User: The target is a DUF1971 domain-containing protein from Sneathiella, possibly just one domain of it.

Its sequence is: MADPFQNLTKYSETPVFTEKSVPKSLQAAHSTKPGVWGKLCVLTGGLEFVLEAPVPVATFIQSGNHAVIEPTVRHHVQVTQPVTFKVEFYRG

The starting minibinder is: NRLRRLVRLVRRSGGRVVVEATADGDLSEREVAEVVAEYVFRQARKYAKSKSELIEILEDLADFWEDVFPEVAKLLKKKLLKLKKNQ

In silico complex, binder last:
Amino acid sequence: MADPFQNLTKYSETPVFTEKSVPKSLQAAHSTKPGVWGKLCVLTGGLEFVLEAPVPVATFIQSGNHAVIEPTVRHHVQVTQPVTFKVEFYRG
Amino acid sequence: NRLRRLVRLVRRSGGRVVVEATADGDLSEREVAEVVAEYVFRQARKYAKSKSELIEILEDLADFWEDVFPEVAKLLKKKLLKLKKNQ
């Protein structure tokens, strides 16, 4: 799937979080419910996006890029440096 | 007061909202939850095309925030109850 958001409708977004304001719950494993997609957009700096799969897979997301949060997939972020980011929510 | 200062510091440049600590230190967890819930509710109203769609969106958002930041979910559920009473 080249663009998983192409046929989805954005319906919400979080405020912009910083390394000082990110909720601790986002830094622990969690998931979205069926049908709910997330687009984690890094605006400045960077953070690690970690998929919890049987073996965790971490990707560093730099400013101007995003991570895809697929419905029901467990994940978390690790914030170890200055960053600003938001999460946009999509559904079909 | 802190909520007013935070709203004033939040810029709508390109649709972005930033939550920042005030001059007297970081916001408490409760204060952050209040700002986040209000922002999230206003965004849902902006995107929803009807009251019924707003209710659906808020139900989905309450489920998301329950795991991520339970105090935000609690506040969204209060707004959801008010909407359902005015059907």

Where is the site?

Expert: It spans the target's strands and loop from Thr9 to Thr18, a short helix around Ser25, the loop from His30 to Lys33, and strand residues Phe89 and Arg91. All structures and changes in binding described here are predictions, not measurements.

User: What do the binder replacements Y39F and Y47W do?

Expert: Predicted binding is essentially unchanged, so the start remains the running best. Phe39 still lies against target Glu13, Thr14 and Pro15 but lacks the hydroxyl that bonded to Glu13. Trp47 keeps target Lys10 and Tyr11 and loses Ser12.

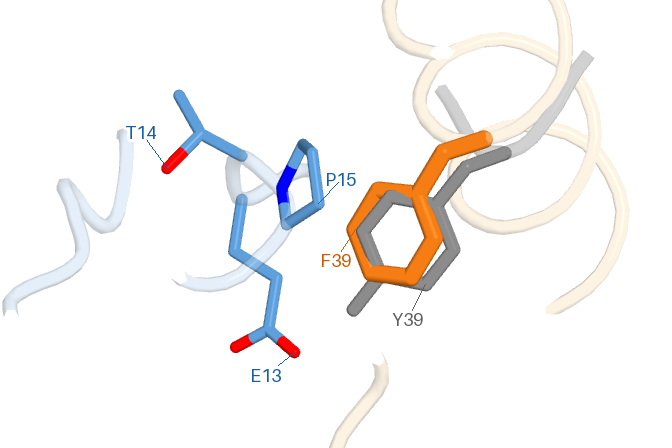
Y39F beside target Glu13, Thr14 and Pro15, with the old side chain gray, the new one orange and the target blue. The close-ups each come from a single predicted structure, whose polar contacts are dashed; the text follows the consensus of the predictions, so the two can differ.

User: And R16K, in the second strand?

Expert: The predicted effect is neutral, and Arg16 stays. Lysine preserves the charge but only grazes target Val16 and Leu43, where arginine rested, so that packing may matter little.

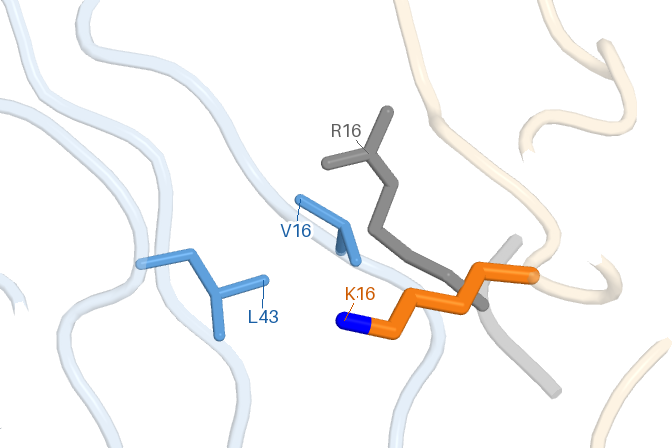
R16K with target Val16 and Leu43.

User: What about V68A, in the second helix?

Expert: Predicted affinity increases, making this the running best. Alanine gives up valine's contact with target Leu26 but keeps the backbone hydrogen bond to Ser25. A smaller side chain may fit more easily here, though the contacts alone don't explain the gain.

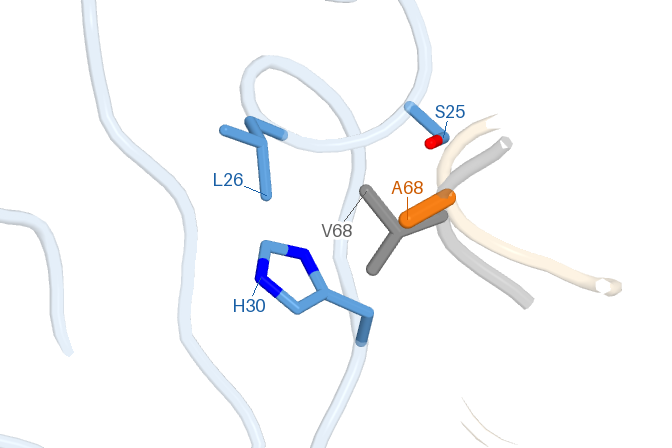
V68A with target Ser25, Leu26 and His30.

User: How do V36P and F69H fare?

Expert: The predicted effect is strongly negative, and the pair is dropped. Binder Val36 covered target Pro15 and Phe17, and binder Phe69 met Pro23; now no reliable pose emerges. Proline may disrupt the first helix, and histidine is more polar than phenylalanine, so either could be responsible.

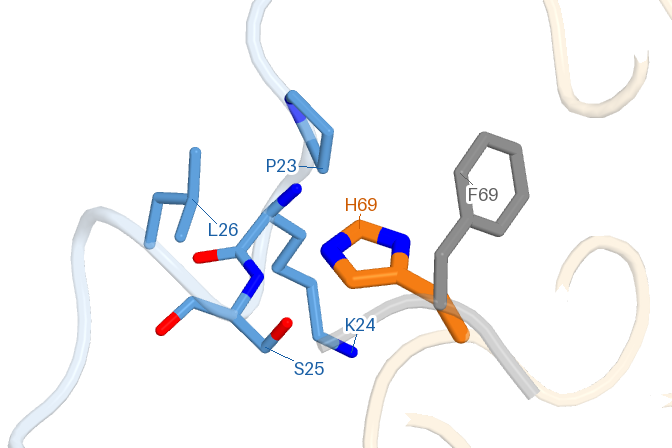
F69H laid onto the earlier pose, with target Pro23, Lys24, Ser25 and Leu26.

User: What happens with A44W?

Expert: It is expected to hurt, so Ala44 stays. Alanine in the first helix only brushed target Tyr11, and with tryptophan the binder's placement becomes uncertain. There is probably too little room for the rings.

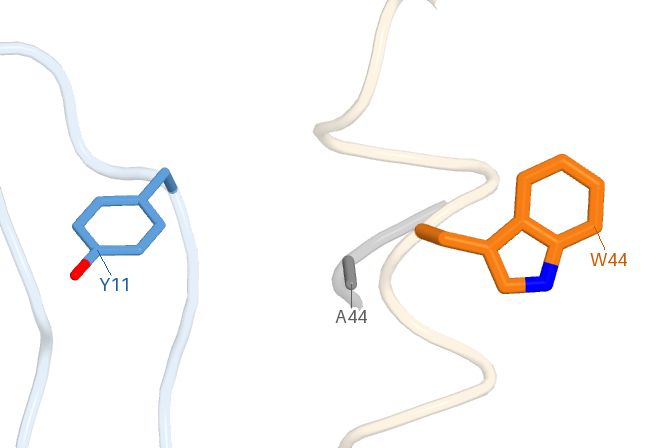
A44W with target Tyr11.

User: And Y39K?

Expert: Predicted binding is reduced, and tyrosine is retained. Lysine might seem a partner for target Glu13, but it yields no dependable pose. A flexible, charged chain probably cannot replace a ring lying across Glu13, Thr14 and Pro15.

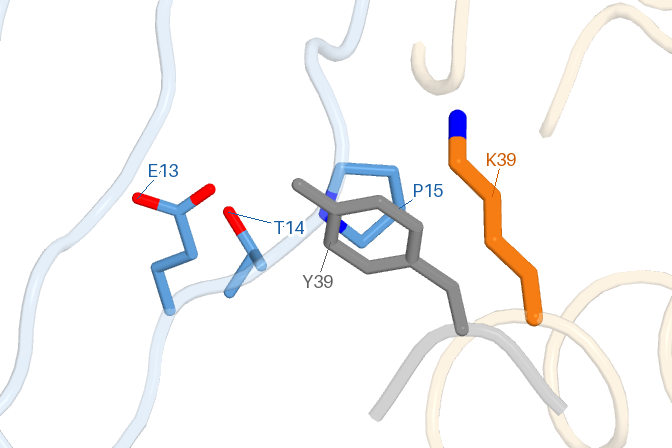
Y39K laid onto the earlier pose, with target Glu13, Thr14 and Pro15.

User: What does V19L do?

Expert: Predicted binding is improved, and it joins the running best. This strand residue keeps its backbone bonds to target Val16 and Ser21 and its contact with Pro15, while the longer leucine also reaches Phe17, plausibly burying more nonpolar surface. Binder Val40 gains target Ser12 and Thr14, although binder Tyr39 loses its hydrogen bond to Glu13.

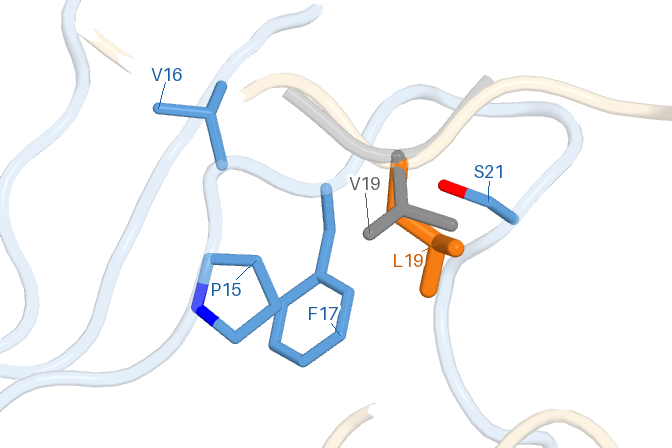
V19L with target Pro15, Val16, Phe17 and Ser21.

User: How about Q43N with A68V?

Expert: Predicted affinity holds about level, and neither is adopted. The shorter Asn43 largely withdraws from target Ser12 and Glu13. The pose shifts, with Val68 meeting target Pro23 instead of Ser25 and His30. Gains and losses across the interface may cancel.

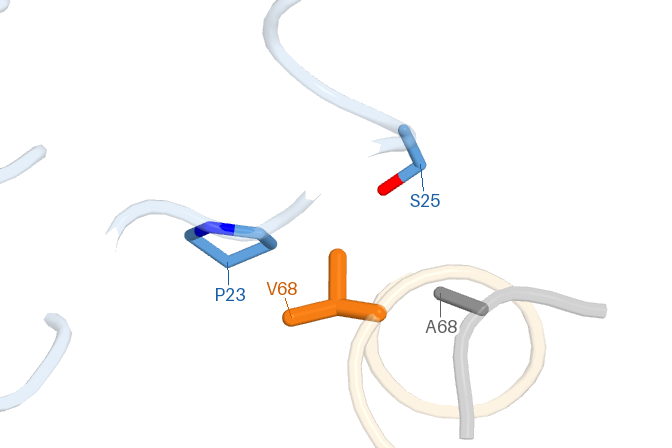
A68V with target Pro23 and Ser25, the old binder laid onto the new pose.

User: What comes of D67G?

Expert: The binder is more likely to bind, by the model, so Gly67 is carried forward. Aspartate touched target His30, hydrogen-bonded to Ser31 and formed a salt bridge with Arg74; glycine hardly reaches that loop. Perhaps those bonds did not repay the cost of crowding the loop or stripping water from a charge.

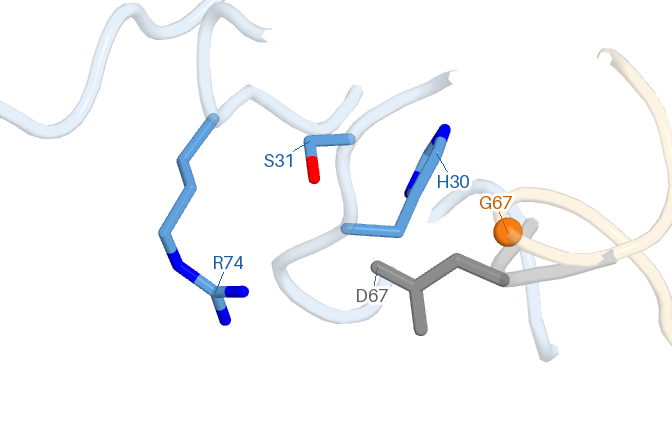
D67G with target His30, Ser31 and Arg74.

User: And Y39L with Y47R?

Expert: Predicted affinity decreases sharply, and both are discarded. Tyr39 covered target Glu13 through Pro15, and Tyr47 covered Thr9 through Tyr11. Without them the model cannot settle on a pose. At least one ring seems important, and Arg47 might also be repelled by target Lys10.

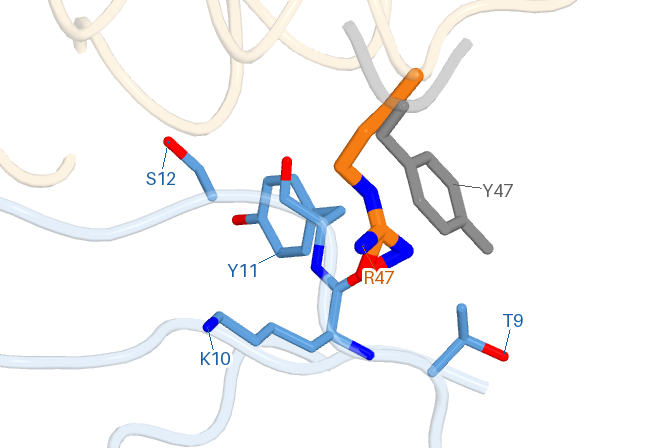
Y47R with target Thr9, Lys10, Tyr11 and Ser12.

User: What do R4N and R16D bring?

Expert: The predicted effect is positive, and both enter the running best. Binder position 4 has no lasting target contact either way. Arg16 sat near the like-charged target Lys86, whereas Asp16 forms a salt bridge with it, keeping Val16 and losing Leu43. Turning repulsion into attraction is a plausible cause, though R16D is not tested alone.

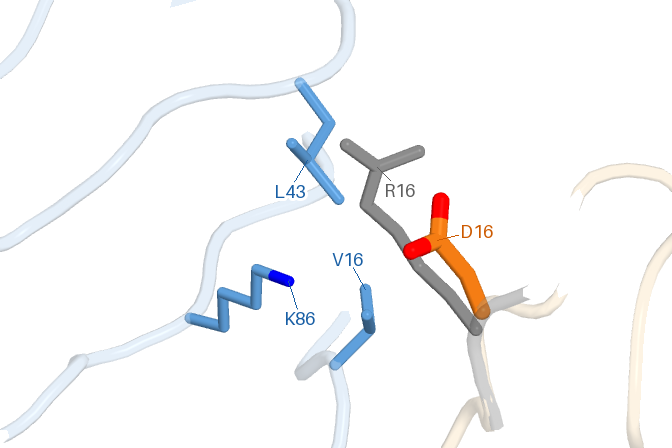
R16D with target Val16, Leu43 and Lys86.

User: What about A68Q?

Expert: Predicted binding is greatly reduced, so alanine stays. Glutamine hydrogen-bonds to target Ser25, His30 and Ser31, which alanine only skimmed. However, binder Tyr39 loses target Glu13, and binder Val40 loses Ser12 and Thr14. The added bulk may lever the first helix away.

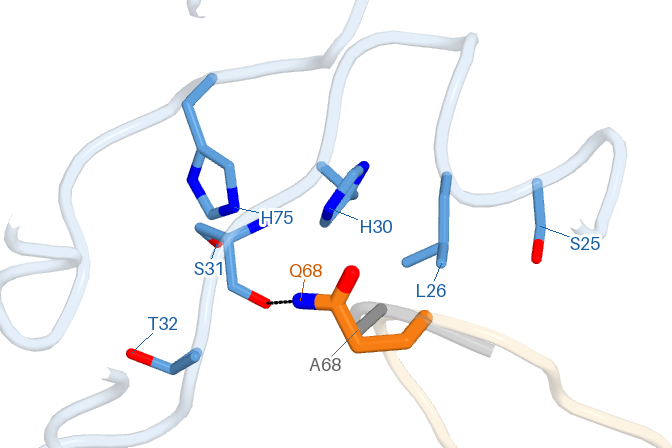
A68Q with target Ser25, Leu26, His30, Ser31, Thr32 and His75.

User: How do D63E and F64Y turn out?

Expert: They are expected to hurt and are set aside. Glu63 still touches target Lys33 but loses the salt bridge. Tyr64 keeps target Thr32, Val36 and Phe89 but loses Trp37 and Ile69. Its hydroxyl may suit this mostly nonpolar patch poorly, though the two effects cannot be separated.

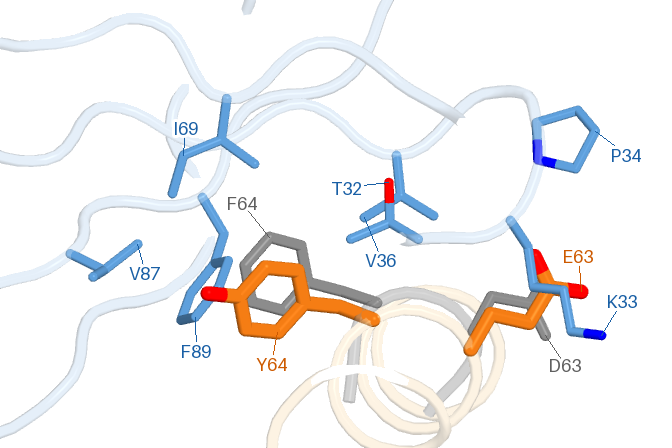
F64Y and D63E with target Thr32, Lys33, Pro34, Val36, Ile69, Val87 and Phe89.

User: And G67D?

Expert: The predicted effect is strongly negative, so glycine remains. Aspartate regains target His30, Ser31 and Arg74, while binder Glu29 and Val32 lose target Lys24 and Pro23. This supports the idea that aspartate's local bonds come at a greater cost.

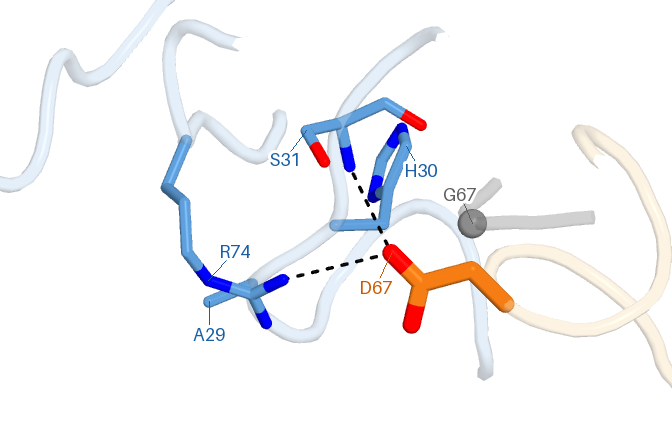
G67D with target Ala29, His30, Ser31 and Arg74.

User: What do E56L and D63I do?

Expert: The binder is much less likely to bind, by the model, and neither is kept. Leu56 loses the salt bridge to target Arg91, and Ile63 touches Lys33 without pairing with its charge. These basic target residues appear to favor acidic partners over hydrophobic ones.

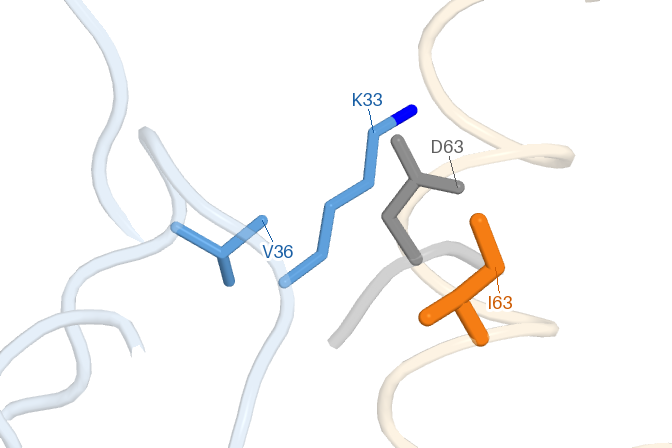
D63I with target Lys33 and Val36.

User: And G67D together with A68V?

Expert: Predicted affinity decreases, leaving the running best as it is. Both small residues lay lightly against the target near His30. Now the pose shifts, Asp67 makes a backbone bond to target Ser25, Val68 meets Pro23, and binder Leu19 loses Ser21. Crowding may again be the cause.

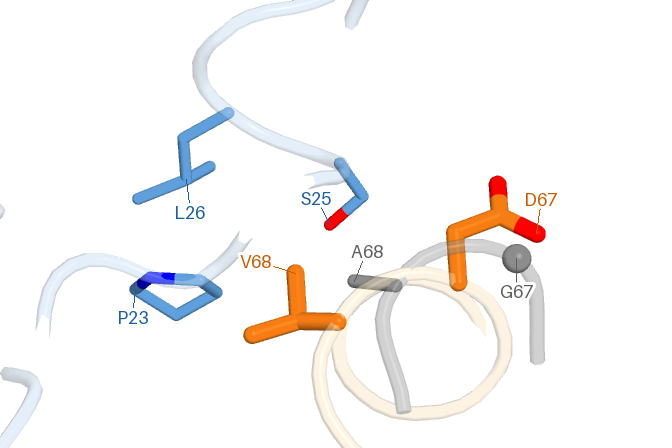
A68V and G67D with target Pro23, Ser25 and Leu26, the old binder laid onto the new pose.

User: What about E29A and N86S?

Expert: They are expected to help, and both join the running best. Glu29, in the first helix, touched target Pro23 and Lys24 and bonded to the latter's backbone. Ala29 makes no persistent contact, nor does either residue at binder position 86. The contacts don't explain this improvement.

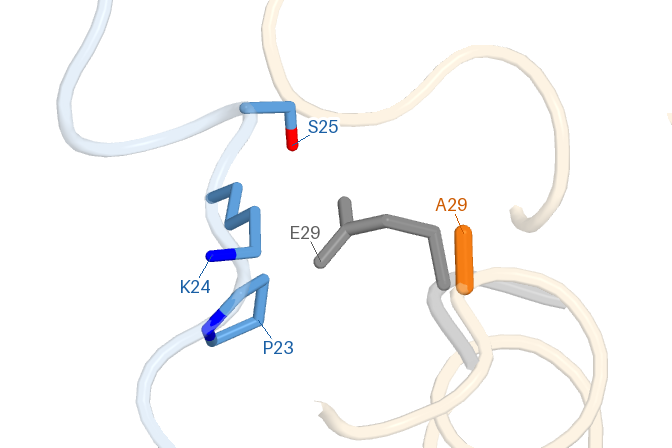
E29A with target Pro23, Lys24 and Ser25.

User: And I57S?

Expert: Predicted binding is about the same, so Ile57 stays. Serine still touches target Tyr11 and trades packing against Arg91 for a hydrogen bond, apparently an even exchange.

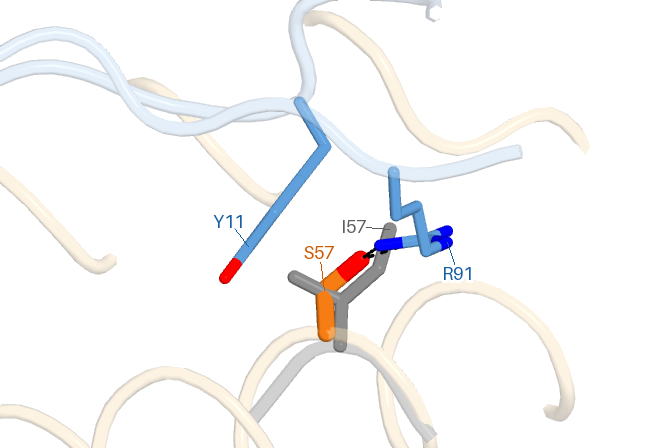
I57S with target Tyr11 and Arg91.

User: Which design is best overall?

Expert: The one carrying R4N, R16D, V19L, E29A, D67G, V68A and N86S. Its predicted binding is far better than the start's, with a confidently modelled interface.

Its sequence is: NRLNRLVRLVRRSGGDVVLEATADGDLSAREVAEVVAEYVFRQARKYAKSKSELIEILEDLADFWEGAFPEVAKLLKKKLLKLKKSQ

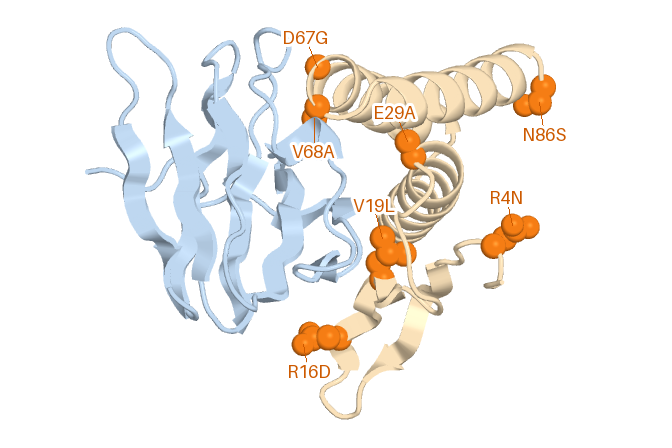
The final complex, target pale blue and binder pale orange, with side chains that differ from the start as orange spheres.

User: What does this target want from a binder?

Expert: The predictions favor a strand whose backbone pairs with target Val16 through binder Val17 and Leu19, with leucine reaching target Phe17. They favor aromatic rings at binder positions 39 and 47, along target Thr9 to Pro15, and phenylalanine at 64, against the nonpolar patch around target Phe89. Acidic residues at binder 56 and 63 appear to suit target Arg91 and Lys33. Aspartate may also suit position 16, though its bridge to target Lys86 is absent from the final model.

Binder positions 44, 67 and 68 fare best when small. The predictions argue against lysine at 39, against combining proline at 36 with histidine at 69, and against adding bulk near target His30 and Ser31, even when it brings new hydrogen bonds.